Our starting design is a nanobody, modelled against an AraC family transcriptional regulator from Bacillales, where it sits across an acidic loop and the neighbouring strands.

Here is the target, possibly a single domain of the protein: MIDSSNFATMMQQFKADKFIGKRMRLSCFLKTKDVDTFSGMWMRVDNAFDDVLQFDNMSNRPIKGTTQWNRYTIVLDVPSESSVISFGVILTGQGIIWADQFRFEEVDKNVATTNLEIQTELLDEPVNLSFEEEIS

And here is the nanobody: EVQLVESGGGLVQAGGSLRLSCAASGFTFSIRAMTWYRQAPGKEREWVAAITKDGDTAYADSVKGRFTISRDNSKNTVYLQMNSLKPEDTAVYYCNVKLRGRYPGTEEYWGQGTQVTVSS

Predicted starting complex, target first:
Amino acid sequence: MIDSSNFATMMQQFKADKFIGKRMRLSCFLKTKDVDTFSGMWMRVDNAFDDVLQFDNMSNRPIKGTTQWNRYTIVLDVPSESSVISFGVILTGQGIIWADQFRFEEVDKNVATTNLEIQTELLDEPVNLSFEEEIS
Amino acid sequence: EVQLVESGGGLVQAGGSLRLSCAASGFTFSIRAMTWYRQAPGKEREWVAAITKDGDTAYADSVKGRFTISRDNSKNTVYLQMNSLKPEDTAVYYCNVKLRGRYPGTEEYWGQGTQVTVSS
Repeated sequence: MIDSSNFATMMQQFKADKFIGKRMRLSCFLKTKDVDTFSGMWMRVDNAFDDVLQFDNMSNRPIKGTTQWNRYTIVLDVPSESSVISFGVILTGQGIIWADQFRFEEVDKNVATTNLEIQTELLDEPVNLSFEEEIS
Repeated sequence: EVQLVESGGGLVQAGGSLRLSCAASGFTFSIRAMTWYRQAPGKEREWVAAITKDGDTAYADSVKGRFTISRDNSKNTVYLQMNSLKPEDTAVYYCNVKLRGRYPGTEEYWGQGTQVTVSS
């Protein structure tokens, strides 16, 4: 039985203020085992009205199966109306994901963004997530 | 359980006023923005007004100067004061909240709506 309460995600939120007007790259190393549905890193930028301005959960490039450590990236703009930036790791279905060495860096505007349209519906399936993370 | 319950709708003559209320429960009201939408028959739902947790407001152009959104955190309630009503304001009015869970997406909740009918 898949228990929807067993998914684990790292989620961090912080004020957008220092990043307004910048293009930001979030990156980390991810490793997976036996992922049968979907996993990845995600990032979201919200305004003060709780609307999503920028979003990427890697749904167009999901990590599946068993993979070695690889570096993955999300590149989003932080528009002038931004209030909060959030990010984390998601695993849908069965499998294991490990994450290590998150970095959040300004990049030049010639680096292409990876933003996706936000999904407004909840996932109906439970998720189970196991991961180790290194705190530096 | 998240619940949003709108009230205060009714039939009113053009030029009249109504005050809508939305009572909220099941989440921390004081840290969330609240939004009013409306949907006229045969039309898509349209955004009307929103208020941030700090009380900053925004309005659709069609209602600016006539409608005022406000909140009372002690009552977990958001209000829409509607003045100088026109027949084109006739619609079902919905209260909306966007929550953030453990999930990267948006958890959006709607009330059942309250009917406003403006007769000419």

On the binder, A33, A50, T52 and A58 gather around target F49, while R32, K98 and R100 form salt bridges with target D50, D51 and D46, respectively. Further along the binder's CDR3 loop, P104 rests on target W42 and I90.

All the structures and binding effects we will see are predictions, and experiments might tell a different story. We compare each variant with the incumbent, the best design so far. Residues belong to the binder unless I assign them to the target.

## K98D and T106Q

According to the prediction, K98D with T106Q makes the binder far worse at holding the target. No reliable pose emerges. K98 paired with target D51, so an aspartate here is plausibly repelled, though we cannot separate that from the change at 106.

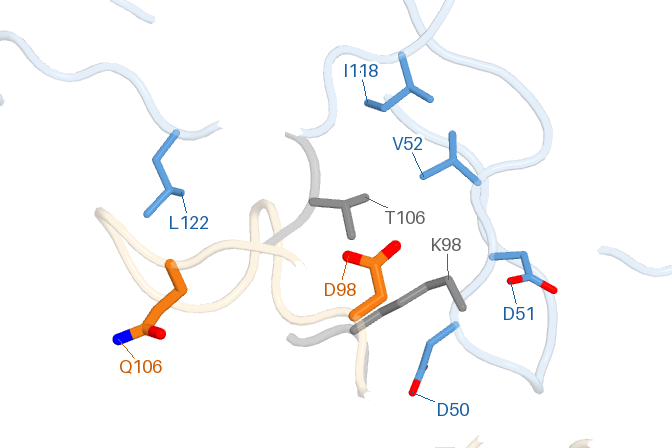
K98D and T106Q are overlaid on the earlier pose near target D50, D51 and V52, with old side chains gray, new ones orange and target residues blue. Throughout, dashed lines are the polar contacts of just the one model drawn; only those that persist from model to model count as bonds in the text.

## I51L, G101Y and E108D

The I51L, G101Y, E108D variant is expected to lose much of its affinity. Its placement becomes uncertain, and the old contacts don't say why: I51 only grazed target F49, and the others had no lasting partner.

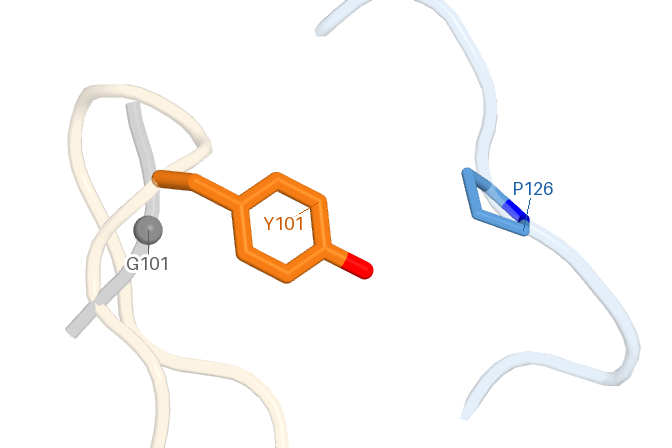
G101Y is shown with target P126.

## I51G and Y103D

Following I51G and Y103D, computed affinity falls far below the incumbent's. The binder shifts, and residue 103 leaves target L123 for F7. Aspartate may be a poor partner for that aromatic ring, and glycine may loosen CDR2.

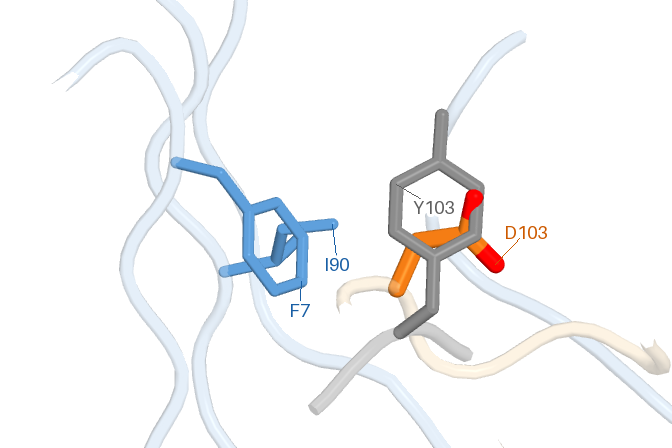
Y103D appears near target F7 and I90, with the old binder overlaid on the new pose.

## R32K, R100P and P104G

With R32K, R100P and P104G, predicted binding improves. R100 paired with target D46 but also sat near the positive target R44. In a shifted pose, proline instead lies against target M11, W42 and R44, perhaps relieving repulsion. K32 keeps the bridge to target D50, and G104 the backbone hydrogen bond to target R44. Among other gains, the Y103 backbone now bonds to target N57. We carry all three changes forward, without knowing which matters most.

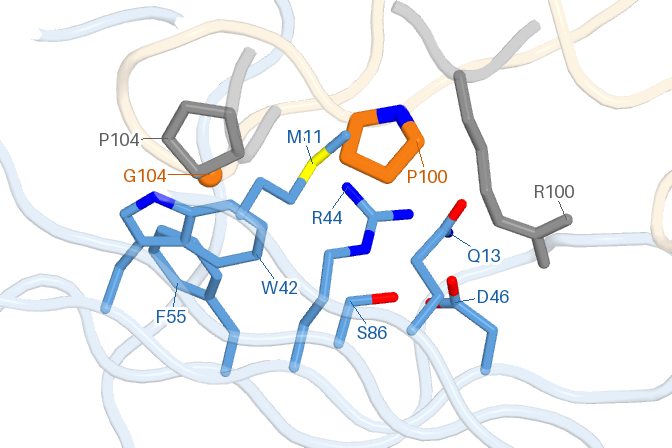
R100P and P104G are shown with target M11, W42, R44 and D46.

## Y103L and T106L

The prediction has the Y103L, T106L variant binding better than the incumbent. L103 keeps the contacts with target N57 and I90, trading target T92 for F38. Where T106 hydrogen-bonded to target R44, leucine nestles against target R44, D50 and V52. The pose moves and sheds some contacts elsewhere, but the new packing may outweigh them. Both leucines stay.

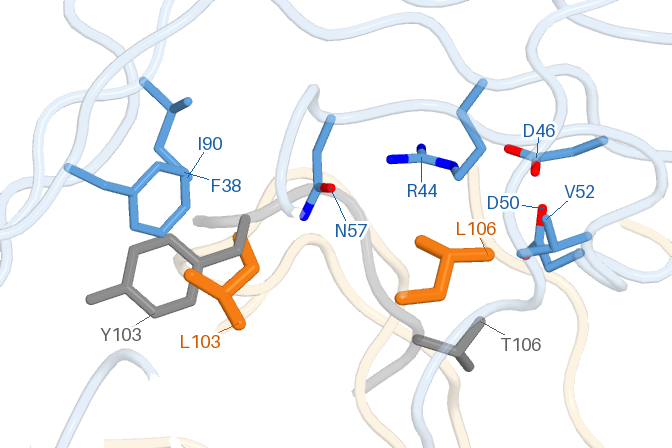
Y103L and T106L appear among target F38, R44, D50, V52 and I90.

## D56E and A58S

D56E with A58S is predicted to make the binder worse at holding the target. Residue 56 still skims target F49 and residue 58 still leans on it, while L106 loses target D50. Perhaps the ring prefers alanine's methyl group to a polar serine.

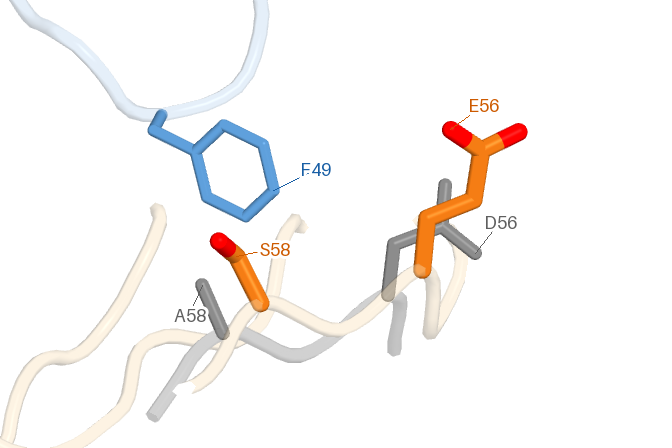
A58S and D56E are shown with target F49.

## D56N, T57H and G105N

The D56N, T57H, G105N variant is expected to suffer a large loss of affinity. It has no dependable pose. The original residues only brushed the target, 56 and 57 at F49 and 105 at R44 and F55, so the cause is unclear.

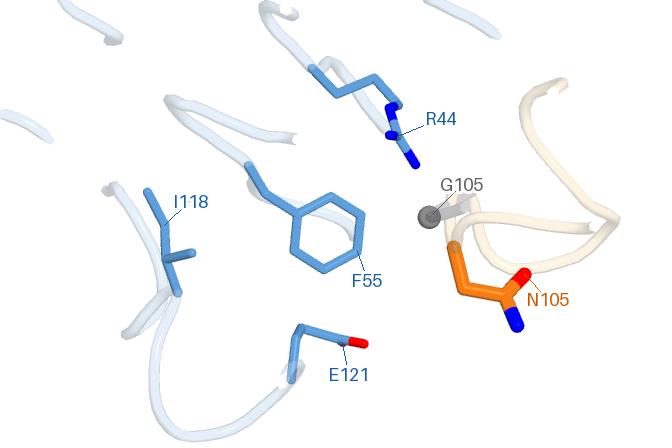
G105N appears with target R44 and F55.

## K32R, T52S and G101D

After K32R, T52S and G101D, modelled affinity rises above the incumbent's. The pose shifts, yet the restored arginine still pairs with target D50, serine still meets target A48 and F49, and D101 has no stable partner. These contacts don't explain the gain, but this is our new incumbent.

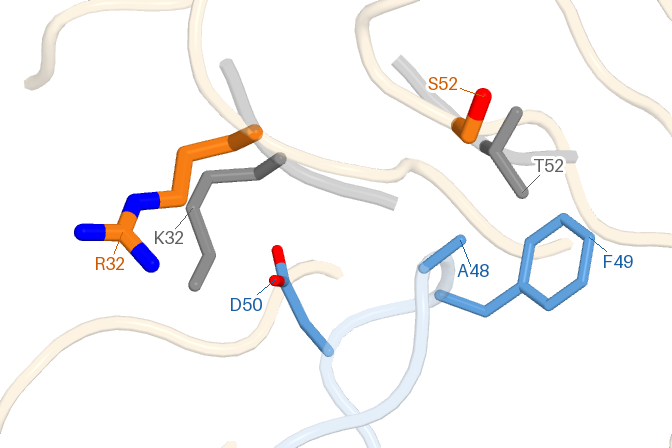
T52S and K32R are shown with target A48, F49 and D50.

## T57I, K98G and R102L

With T57I, K98G and R102L, predicted binding weakens sharply. In a shifted pose, L102 reaches beyond target F7 to W42, I90 and N57, while residue 57 of the binder stays peripheral. But glycine gives up the salt bridge to target D51, and A58 leaves target F49. Extra hydrophobic contact apparently cannot make up for a looser grip on the acidic loop.

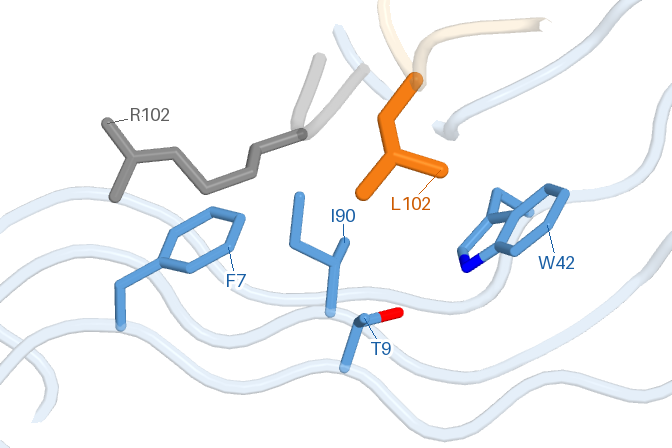
R102L appears near target F7, W42 and I90, with the old binder overlaid on the new pose.

## R32F, A50I and D56Y

According to the prediction, the R32F, A50I, D56Y variant binds far worse than the incumbent. Residue 32 exchanges its salt bridge with target D50 for contact with target Q13. I50 still meets target F49 and Y56 hardly does, but the binder moves and A58 loses that ring. Lost charge pairing or crowding could be responsible.

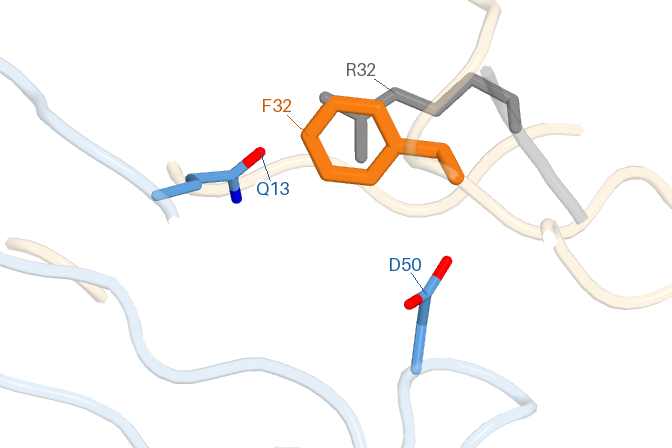
R32F is shown with target Q13 and D50.

## R32F, G105F and L106F

Together, R32F, G105F and L106F leave the binder with a much poorer predicted hold. No convincing pose remains. Phenylalanine cannot pair with target D50 as arginine did, and large rings may not fit near target R44, where the G105 backbone bonded and L106 rested.

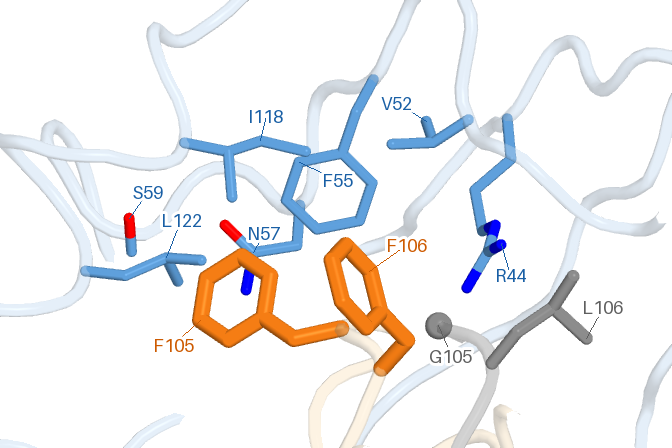
L106F and G105F appear with target R44, V52 and F55.

## R102E and G105D

The R102E, G105D variant is expected to roughly keep the incumbent's affinity. Residue 102 stays on target F7 despite its reversed charge. D105 trades the backbone bond to target R44 for contact with target F55, near the like-charged target E117. Gains and losses may cancel, and the incumbent stays.

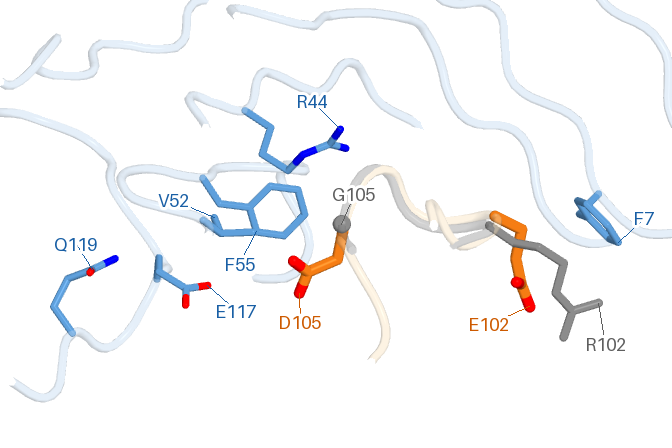
R102E and G105D are shown with target F7, R44, F55 and E117.

## K98Y, L106E and E108T

Following K98Y, L106E and E108T, computed affinity drops steeply from the incumbent's. The binder cannot be placed with confidence. E108 had no steady contact, so the likelier causes are removing the lysine that paired with target D51 and putting an acid where L106 met target D50.

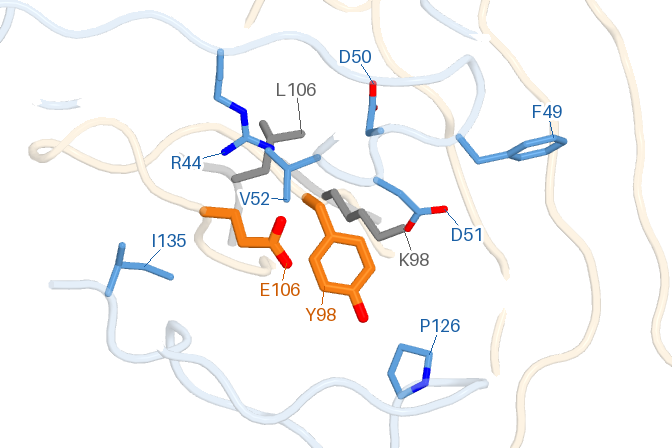
L106E and K98Y appear with target R44, D50, D51 and V52.

## R32Q, A33G and L103A

With R32Q, A33G and L103A, modelled binding weakens greatly. There is no trustworthy pose to inspect. Each change removes something that plausibly helped: the charge facing target D50, the methyl against target F49, and the leucine on target I90.

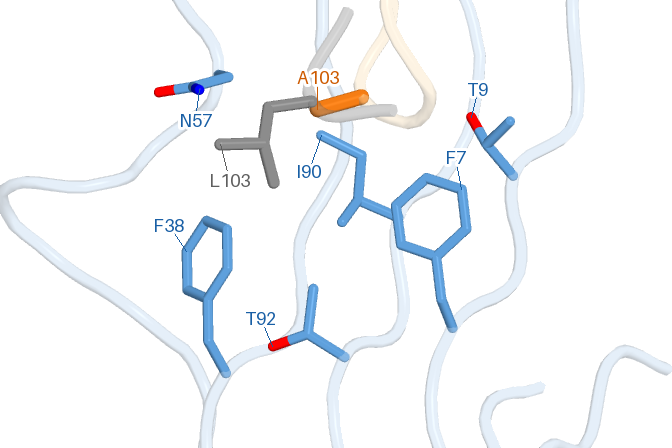
L103A is overlaid on the earlier pose near target F38, N57 and I90.

## A33N, G104V and E108I

The prediction has the A33N, G104V, E108I variant binding far worse than the incumbent. Its pose is unresolved. A33 and G104 made backbone hydrogen bonds to target D50 and R44, respectively, and larger side chains may prevent such a close approach.

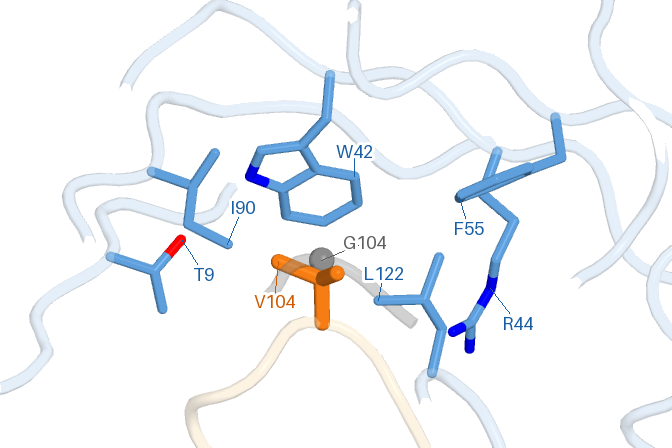
G104V is shown with target W42, R44, F55 and I90.

## S52L, D101Y and L106I

S52L, D101Y and L106I are predicted to make the binder far worse at holding the target. No clear pose is found. D101 had no regular partner, but leucine at 52 may crowd target A48 and F49, and isoleucine's different branching may fit poorly against target R44 and V52.

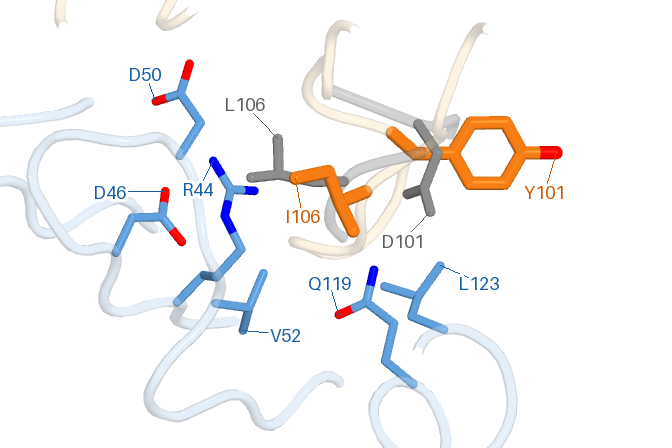
L106I and D101Y are overlaid on the earlier pose, with target R44, D50 and V52.

## The final design and its lessons

The best design overall comes from the K32R, T52S, G101D variant. It differs from the start by T52S, R100P, G101D, Y103L, P104G and T106L, and is predicted to bind far better, with a confidently modelled interface.

Here is its sequence: EVQLVESGGGLVQAGGSLRLSCAASGFTFSIRAMTWYRQAPGKEREWVAAISKDGDTAYADSVKGRFTISRDNSKNTVYLQMNSLKPEDTAVYYCNVKLPDRLGGLEEYWGQGTQVTVSS

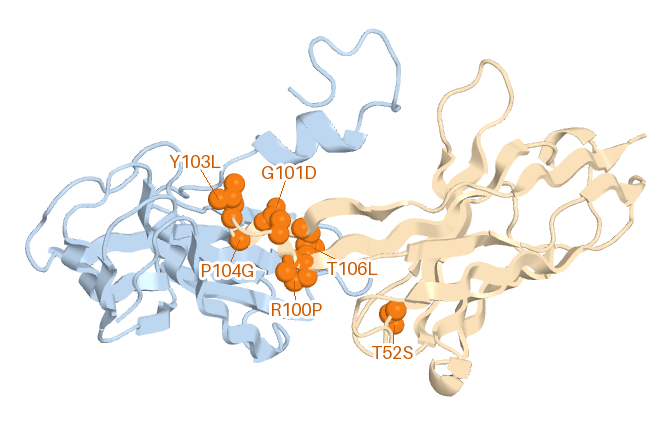
The whole final complex has the target in pale blue, the binder in pale orange, and side chains that differ from the start as orange spheres.

So what does this target want? Because the changes came in groups, each position's role is an inference. At the target's acidic loop, the predictions favor positive side chains at binder positions 32 and 98, facing target D50 and D51, and small ones at 33, 50, 52 and 58 around target F49. In CDR3, they favor proline at 100 together with glycine at 104, whose backbone bonds to target R44, and leucines at 103 and 106 against target I90 and V52.

Binder positions 102 and 105 can accept acids as a pair at little predicted cost. What the predictions advise against is losing those positive charges, bringing acids up to the acidic loop, or adding bulk around target F49 or at binder position 104.